Antibody mutations at an acidic surface of a DUF406 family protein

The surface this antibody covered was a pair of loops and their neighboring strands on a DUF406 family protein from Oceanospirillales. It was an acidic patch, with glutamate and aspartate side chains set among exposed backbone groups. The binder was an Fv, the paired heavy-chain and light-chain variable domains. All the structures here were modeled, so every effect on binding is a prediction and none is a measurement.

The target, possibly one domain of a larger protein, was: MIKENDITCTACNVMDIGTIIQESDTLAHMRLSGENMDTLQQTLTDLAREVENEPCEIKVIELDNGEREMAFDFSCAAEKLIFEMRARRLM

The starting antibody was: VH: QVKLVESGGGVVQPGRSLRLSCEASGFLVSLNGMHWVRQAPGKGLEWVAVIWFHGGRKYYADSVKGRFTISRDNSKNTVFMQMDSLRAEDTAVYYCHRPPNKYEPDLDYWGQGTLVTVSS VL: DIQMTQSPSTLSASVGDRVTITCRASQFISKQLAWYQQKPGKAPKLLIYKASNLKSGVPSRFSGSGSETHFTLTISSLQPDDVATYYCQEQSSRKYTFGQGTKVEIK

The predicted pose of the binder on its target:
């Protein structure tokens, strides 16, 4: 079990705990490929909606090689980090 | 007992300015997205602005962008809206609003509203 | 920006009738939609959050349904206390847009 629930995502102030994580680092990128891209895109969208507190902005770009790039702009760095950790398990 | 109290409304001429205040009790404005919503007499609700919980990101309706500025003072637990270059179309009751969030999805708070009248 | 189109603008029904109000979003908003009730001279009051969740204390005759772009508020048996104006609000974008409102009256 990942302990992100113990971090209290509503308090996205990682500077108070002496870390060097930048508060402005709110953007996550995911590259999608393969036959299940539609399912992965929906799954990642659902994950972002679960993790967000303030609305996460999601952009999808179709690439020339048939792959997709998704960009997720979260309200704070902690939400972005939790999203990235959980997204890796789904990829 | 959560309470939001707006103040600072009044009658002003077009082109003038007003500053609205919304004082919160029972929760911290510093930990919540705080919104302004307005309603012209006899009309529907119109979302106006938000200041986000983290980083103080601010978003505005196109109708007020460049003229209105949302801000907060966490030491006073108060949200403000500076309204410059007021127009007759800005005549409305202005509500301070804290909508549901992820952690408190069942909680929704409104103030009583403050009337702004812009007339010549 | 997201546009919210609410219909009908006015609805007149008898006590006990089932009434339905619809709201359509110009973009995908998942289930990020709230329904508000407003009576004259009062601030709006939350009825439904996340499209289908009934706020504590709201009568069970109110229900919400829908996802993506099409949403419905239903009052299963209209009561006199339900005379009000109803608004949907998307809470998916960063600019929480309201619908135009539906005024509900009793015949």
């Amino acid at each position: 079990m990942i302990k992100e629930n113990d971090i209290t995502c509503t308090a996205c102030n990682v500077m108070d705990i002496g870390t060097i994580i930048q508060e402005s680092d709110t953007l996550a990128h995911m590259r999608l490929s393969g036959e299940n891209m539609d399912t992965l895109q929906q799954t990642l969208t659902d994950l972002a909606r679960e993790v967000e507190n303030e609305p996460c902005e999601i952009k999808v770009i179709e690439l020339d090689n048939g792959e997709r790039e998704m960009a997720f702009d979260f309200s704070c760095a902690a939400e972005k980090l939790i999203f990235e950790m959980r997204a890796r398990r789904l990829m | 007992q959560v309470k939001l109290v707006e103040s600072g409304g009044g009658v002003v001429q077009p082109g003038r300015s007003l500053r609205l205040s919304c004082e919160a009790s029972g929760f911290l404005v510093s930990l919540n997205g705080m919104h302004w919503v307005r309603q012209a007499p006899g009309k529907g609700l119109e979302w106006v602005a938000v200041i986000w919980f983290h980083g103080g990101r601010k978003y505005y309706a196109d109708s007020v962008k460049g003229r209105f500025t949302i801000s907060r003072d966490n030491s006073k637990n108060t949200v403000f809206m500076q309204m410059d270059s007021l127009r007759a179309e800005d005549t409305a009751v202005y509500y301070c609003h804290r909508p549901p969030n992820k952690y408190e999805p069942d909680l929704d708070y409104w103030g009583q509203g403050t009337l702004v009248t812009v007339s010549s | 920006d997201i546009q919210m189109t609410q219909s009908p603008s006015t609805l007149s029904a008898s006590v006990g009738d089932r009434v339905t109000i619809t709201c359509r979003a110009s973009q995908f908003i998942s289930k990020q939609l709230a329904w508000y009730q407003q009576k004259p001279g009062k601030a709006p009051k939350l009825l439904i959050y996340k499209a289908s969740n009934l706020k504590s204390g709201v009568p069970s005759r109110f229900s919400g349904s829908g996802s993506e772009t099409h949403f419905t508020l239903t009052i299963s048996s209209l009561q006199p206390d339900d005379v009000a104006t109803y608004y949907c609000q998307e809470q998916s974008s960063r600019k929480y847009t309201f619908g135009q409102g539906t005024k509900v009256e009793i015949k």

Numbering ran sequentially along each chain, without a standard antibody scheme. At the outset, heavy-chain CDR-H2 lay against target E54 and the stretch from D73 to C76, while CDR-H3 met E50, V51 and N53. Light-chain CDR-L1 touched target E52, and CDR-L3 reached P55, E57 and D73. Each design was made from the best one so far, the incumbent, and compared with it.

1. We begin in CDR-H2, with heavy-chain W to R at position 52. The tryptophan had packed against target E54 and S75. In the model, this mutation appeared to leave the antibody better at binding, and it became the incumbent. The arginine still packed on E54 and added a hydrogen bond to the backbone of P55. The pose shifted, bringing heavy-chain F53 and H54 onto E54, while heavy-chain K102 let go of N53 and light-chain Q32 lost its bond to E52. A flexible, positive side chain plausibly suited this acidic loop, though the repositioning may have mattered as much.

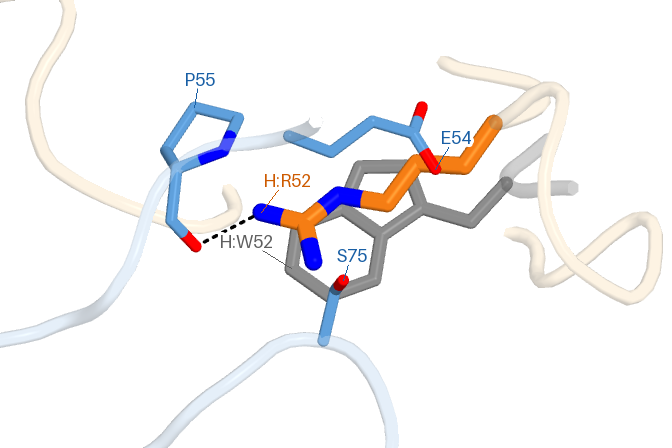
Heavy-chain W to R at position 52 beside target E54, P55 and S75, with the old side chain gray, the new one orange and target residues blue. Here and below, any dashes link polar atoms that lie close in one sampled model; some don't hold up in repeat predictions, and the text doesn't count them.

2. This design combined heavy-chain R to Y at position 52 with light-chain Y to M at position 96. The arginine had contacted target E54 and the P55 backbone, and the tyrosine had rested on P55. The predicted grip neither tightened nor loosened, so the incumbent stayed. The new tyrosine packed on E54 and P55, while the methionine only grazed P55. Light-chain S92 gained a hydrogen bond to target R49, and light-chain R94 bonded to the backbone of P55 and D73. Gains and losses may have cancelled.

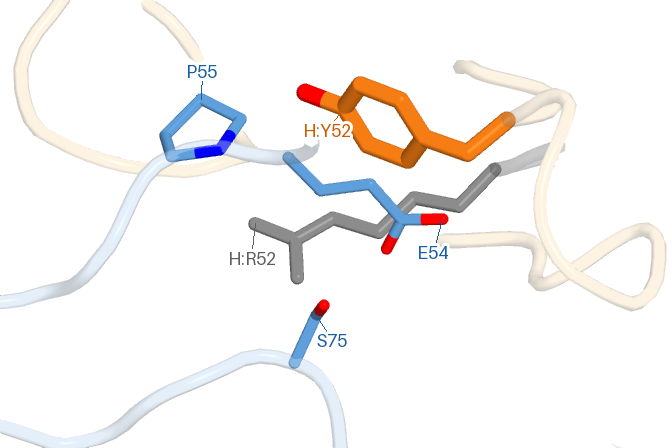
Heavy-chain R to Y at position 52, with target E54, P55 and S75.

3. Next came heavy-chain F to K at position 53 and light-chain S to D at position 92. The phenylalanine had packed on target N53 and E54, with its backbone bonded to E54; the serine had lightly brushed R49 and P55 through E57. If tested, this design would be expected to fall far behind the incumbent. The model found no reliable placement, leaving no new contacts to read. An aspartate near target E57 might have been repelled, but either mutation could have been responsible.

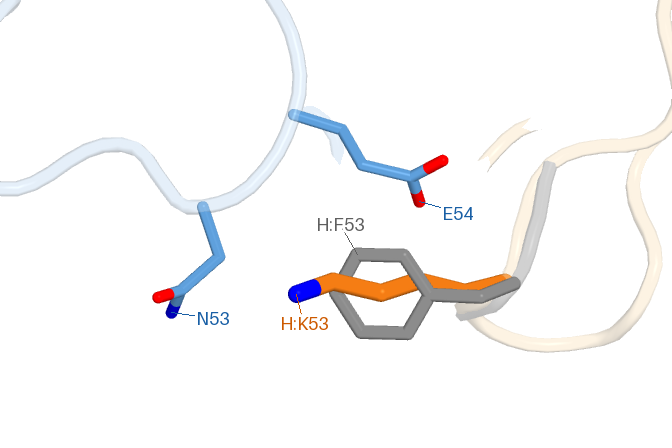
Heavy-chain F to K at position 53, laid onto the earlier pose beside target N53 and E54.

4. Here the light chain received S to R at position 30 and Y to F at position 96. The serine had hydrogen-bonded to target R49, and the tyrosine had packed on P55. Predicted engagement was greatly reduced relative to the incumbent, and the antibody had no convincing pose. Placing an arginine opposite R49 could have caused repulsion and crowding, although the lost tyrosine hydroxyl could not be cleared of blame.

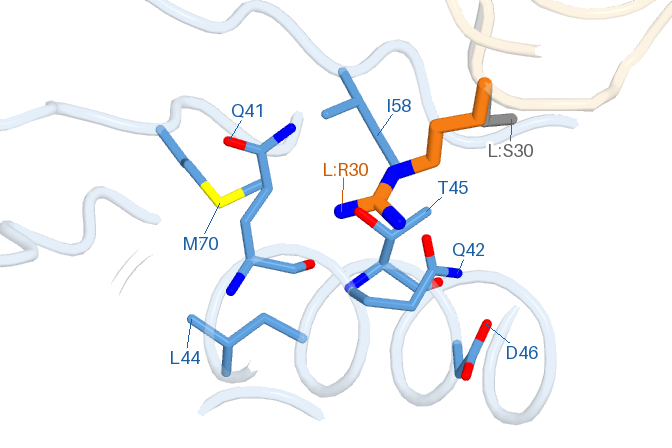
Light-chain S to R at position 30, laid onto the earlier pose among target residues including Q41, T45, D46 and I58.

5. Heavy-chain F to W at position 53 was paired with light-chain Y to R at position 96. The old rings had lain against target N53 and E54, and against P55, respectively. Predicted affinity declined steeply, and the pair was dropped. The model could not settle on a complex. Extra bulk at the loop or a charge beside the proline might have been the trouble, but this design could not separate them.

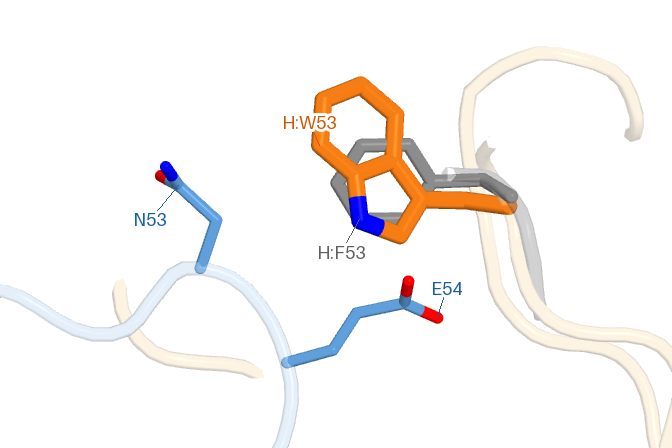
Heavy-chain F to W at position 53, overlaid on the earlier pose with target N53 and E54.

6. Heavy-chain R to Y at position 52 returned, now with light-chain R to N at position 94. The heavy-chain arginine had held target E54 and P55, and the light-chain arginine had formed salt bridges with E57 and D73. In the model, the pair left the antibody much worse at binding, and the incumbent stood. In a different pose, the tyrosine kept the E54 packing and the P55 backbone bond, but the asparagine offered only a hydrogen bond to E57. Since the same tyrosine had been tolerated in design 2, suspicion fell on the lost charge at position 94, though that mutation was not isolated.

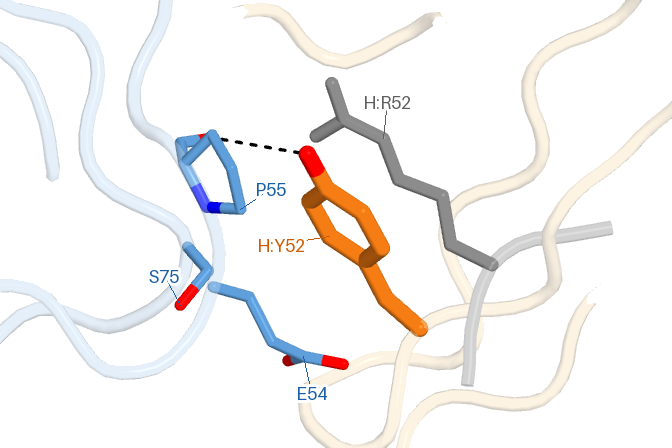
Heavy-chain R to Y at position 52, shown against target E54, P55 and S75.

7. Now consider neighbors in CDR-L3: light-chain S to N at position 92 and S to T at position 93. The first serine had only skimmed target R49 and P55 through E57, while the second had packed on E57. The modeled grip tightened, and both mutations entered the incumbent. With a shift in pose, the asparagine hydrogen-bonded to R49 and to the backbone of I58, and the threonine stayed on E57. An amide can both accept and donate hydrogen bonds, which probably let it link the target's helix and strand, though the two mutations shared the result.

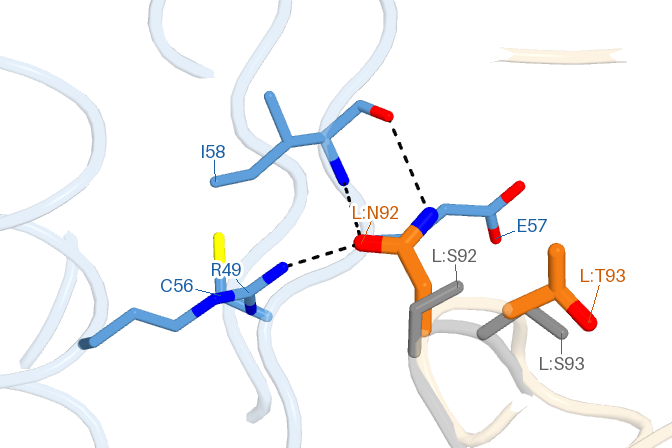
Light-chain S to N at position 92 and S to T at position 93 near target R49, C56, E57 and I58, with the old binder laid onto the new pose.

8. This design carried only light-chain F to L at position 28, in CDR-L1. The phenylalanine had packed on target I58 and V60. In a test, it would be expected to trail the incumbent by a wide margin. No dependable pose emerged. Leucine is also hydrophobic, so the size or flat shape of the ring was probably what this nonpolar stretch of strand needed.

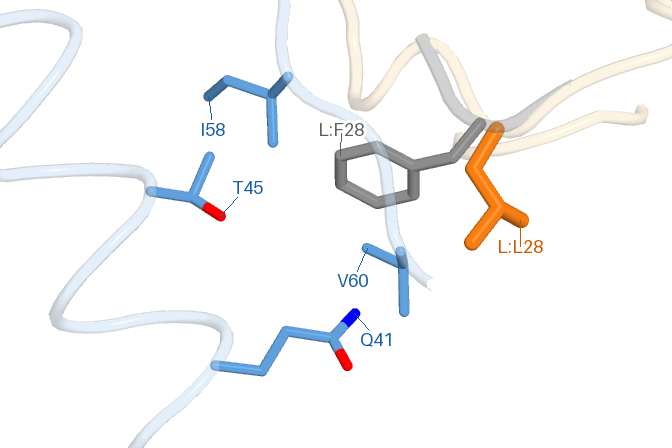
Light-chain F to L at position 28, laid onto the earlier pose with target Q41, T45, I58 and V60.

9. Heavy-chain F to I at position 53 came with light-chain S to D at position 30. The phenylalanine had contacted target N53 and E54, and the serine had hydrogen-bonded to R49. Predicted engagement improved, making this the new incumbent. The isoleucine kept the packing and backbone bond at E54, while the aspartate packed on T45 and formed a salt bridge with R49. That charge pairing was the likeliest source of the gain, although the isoleucine may have contributed.

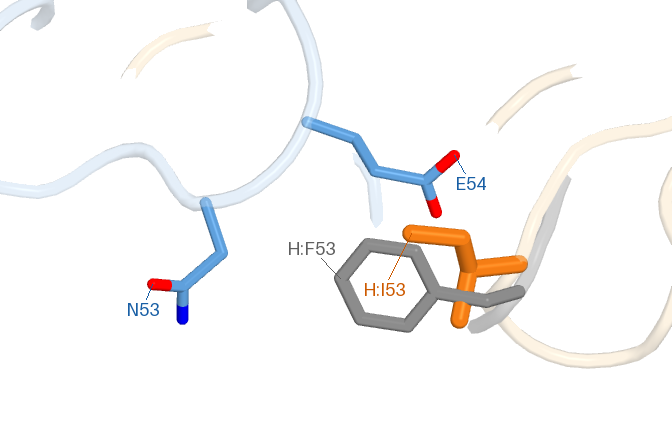
Heavy-chain F to I at position 53, with target N53 and E54.

10. The next mutation was light-chain T to N at position 93, where the threonine had packed on target E57. Predicted affinity declined, and the threonine was retained. The asparagine packed on E57 too, so the contacts did not explain the loss. Threonine's branched shape may have helped to hold the loop.

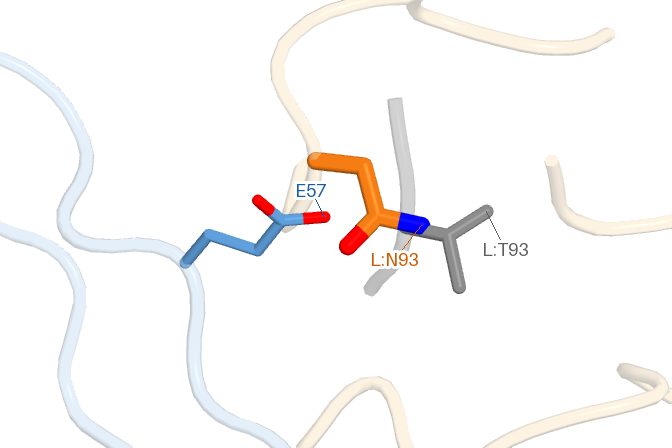
Light-chain T to N at position 93, beside target E57.

11. This design exchanged aromatic rings, with heavy-chain Y to F at position 103 and light-chain Y to W at position 96. The heavy-chain tyrosine had hydrogen-bonded to target N53, and the light-chain one by now hardly reached P55. In the model, the antibody appeared no better or worse at binding, so neither mutation was kept. The phenylalanine made only glancing contact with N53, while the tryptophan packed on P55. Either the new packing offset the lost bond, or neither mattered much.

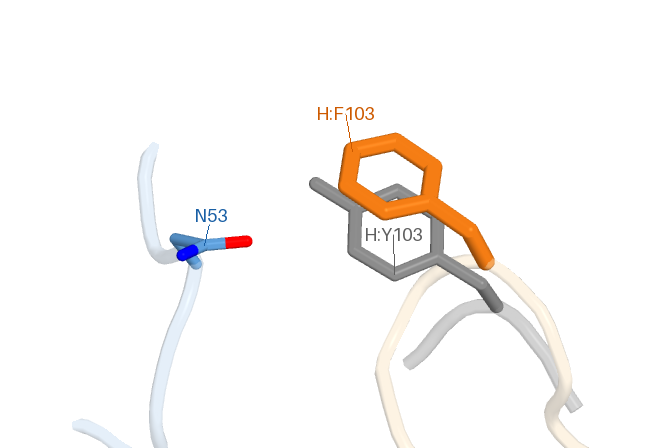
Heavy-chain Y to F at position 103, beside target N53.

12. We turn to light-chain D to T at position 30. The aspartate had packed on target T45 and paired with R49. The predicted grip loosened, and the incumbent remained. The threonine packed on T45 and I58 and hydrogen-bonded to R49. Added packing and a neutral bond apparently could not replace the salt bridge, which supported a role for the charge in design 9.

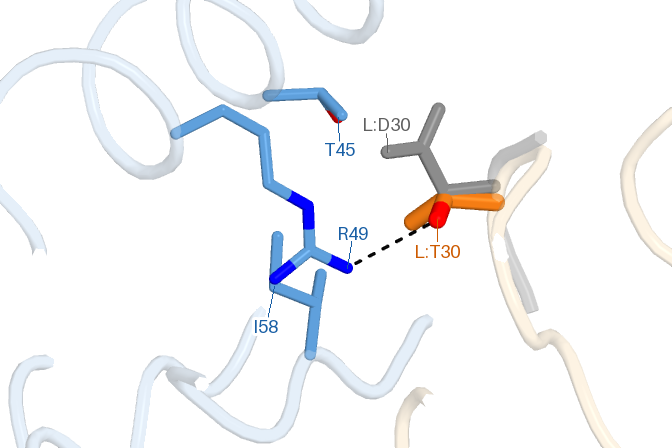
Light-chain D to T at position 30, with target T45, R49 and I58.

13. Light-chain N to S at position 92 restored the original residue. The asparagine had bonded to target R49 and the I58 backbone. If tested, this design would be predicted to come out behind the incumbent. The pose shifted, and the serine merely grazed R49 and P55 through E57, probably being too short to span the gap. This single reversal showed that the asparagine contributed in its own right in the model.

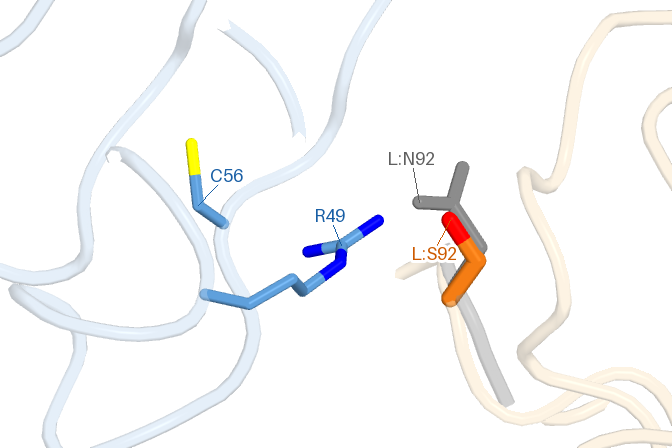
Light-chain N to S at position 92 near target R49 and C56, with the old binder laid onto the new pose.

14. Heavy-chain I to V at position 53 trimmed a residue that had packed on target E54 and bonded to it through its backbone. Predicted engagement was comparable to the incumbent's, and the isoleucine stayed. Valine preserved both interactions, suggesting that the extra carbon did little.

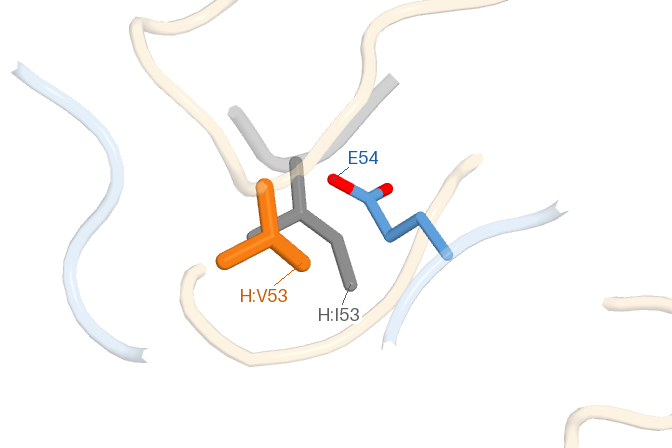
Heavy-chain I to V at position 53, beside target E54.

15. Light-chain D to Y at position 30 replaced the aspartate that had rested on target T45 and paired with R49. Predicted affinity fell sharply, and the design was set aside. The tyrosine packed on T45 and I58 but made no bond to R49. As the pose shifted, light-chain F28 lost I58, and heavy-chain H54 and Y103 lost their hydrogen bonds to E54 and N53. The ring seemed to have displaced the antibody as well as removing the charge, which would explain a greater loss than with threonine.

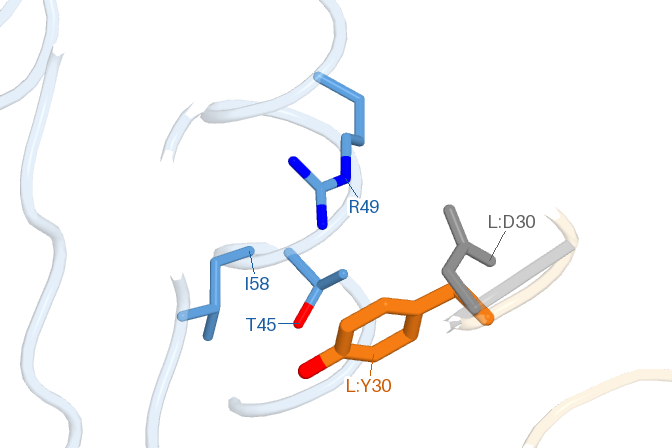
Light-chain D to Y at position 30 near target T45, R49 and I58, with the old binder laid onto the new pose.

16. Heavy-chain H to N at position 54 was combined with light-chain Y to G at position 96. The histidine had packed on target C76 with its backbone bonded to E54, and the tyrosine had just brushed P55. In the model, the pair left the antibody worse at binding, and it was not kept. The asparagine retained C76 but lost the E54 bond, and the glycine made no lasting contact. The missing bond or a floppier CDR-L3 could each have accounted for the decline.

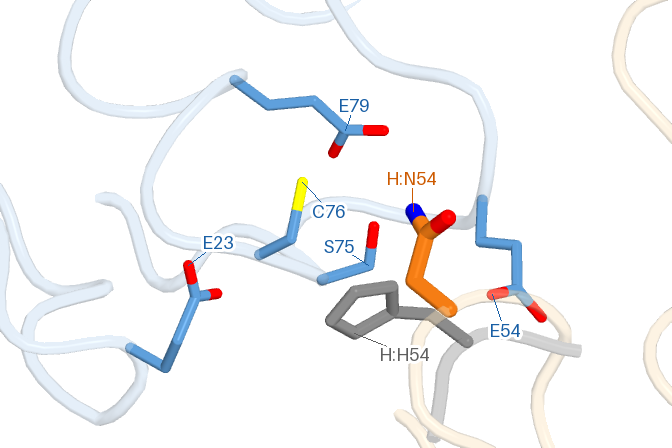
Heavy-chain H to N at position 54, with target E23, E54, S75, C76 and E79.

17. Light-chain T to K at position 93 put a positive charge where threonine had packed on target E57. The modeled grip loosened greatly, and the incumbent held. The lysine packed on E57 and D73 and formed a salt bridge with D73; heavy-chain R52 also gained a salt bridge to E54, and light-chain Q27 a hydrogen bond to E57. But R52 lost the P55 backbone, light-chain D30 left T45, and light-chain N92 lost R49. The new pairings apparently came at the cost of more valuable contacts.

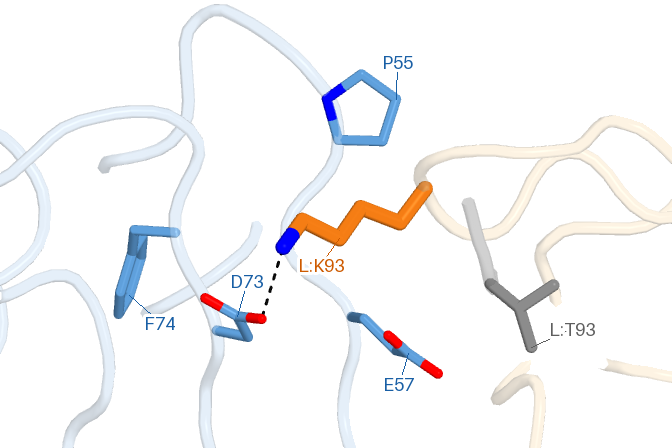
Light-chain T to K at position 93, with target P55, E57, D73 and F74.

The best design overall was design 9, predicted to bind far better than the start, with a confidently modeled interface. It carried heavy-chain W to R at position 52 and F to I at position 53, plus light-chain S to D at position 30, S to N at position 92 and S to T at position 93.

Its sequence was: VH: QVKLVESGGGVVQPGRSLRLSCEASGFLVSLNGMHWVRQAPGKGLEWVAVIRIHGGRKYYADSVKGRFTISRDNSKNTVFMQMDSLRAEDTAVYYCHRPPNKYEPDLDYWGQGTLVTVSS VL: DIQMTQSPSTLSASVGDRVTITCRASQFIDKQLAWYQQKPGKAPKLLIYKASNLKSGVPSRFSGSGSETHFTLTISSLQPDDVATYYCQEQNTRKYTFGQGTKVEIK

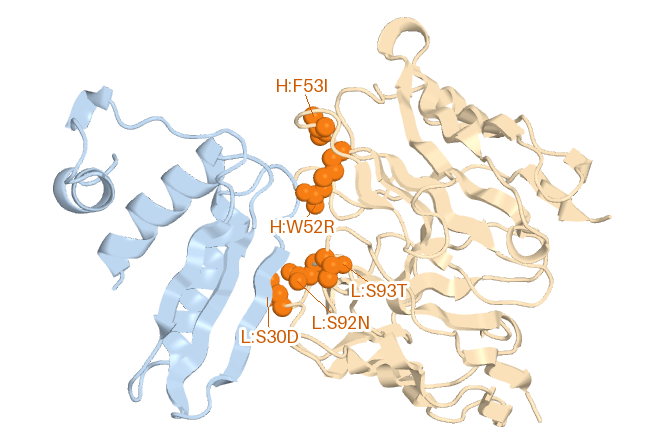
The whole final complex, with the target pale blue, the binder pale orange and the side chains that differ from the start as orange spheres.

So what did this target want? The predictions favored a light chain matched to the helix and adjacent strand: an aromatic ring at position 28 over target I58 and V60, a small acid at 30 facing R49, and an amide at 92 linking R49 to the I58 backbone. They also favored a compact threonine at 93 against E57 and, on less direct evidence, arginine at 94 paired with D73.

On the heavy chain, the predictions favored arginine over tryptophan at position 52, with tyrosine tolerated in one pairing, and accepted isoleucine or valine at 53. The backbones of 53 and 54 bonded to target E54, while heavy-chain R57, K102 and Y103 added hydrogen bonds along the target's loops. The changes to avoid in the light chain were leucine for the ring at 28, loss of the acid or added bulk at 30, serine at 92, and asparagine or lysine at 93. Even on this acidic surface, an added positive charge was disfavored when it disturbed the contacts around it.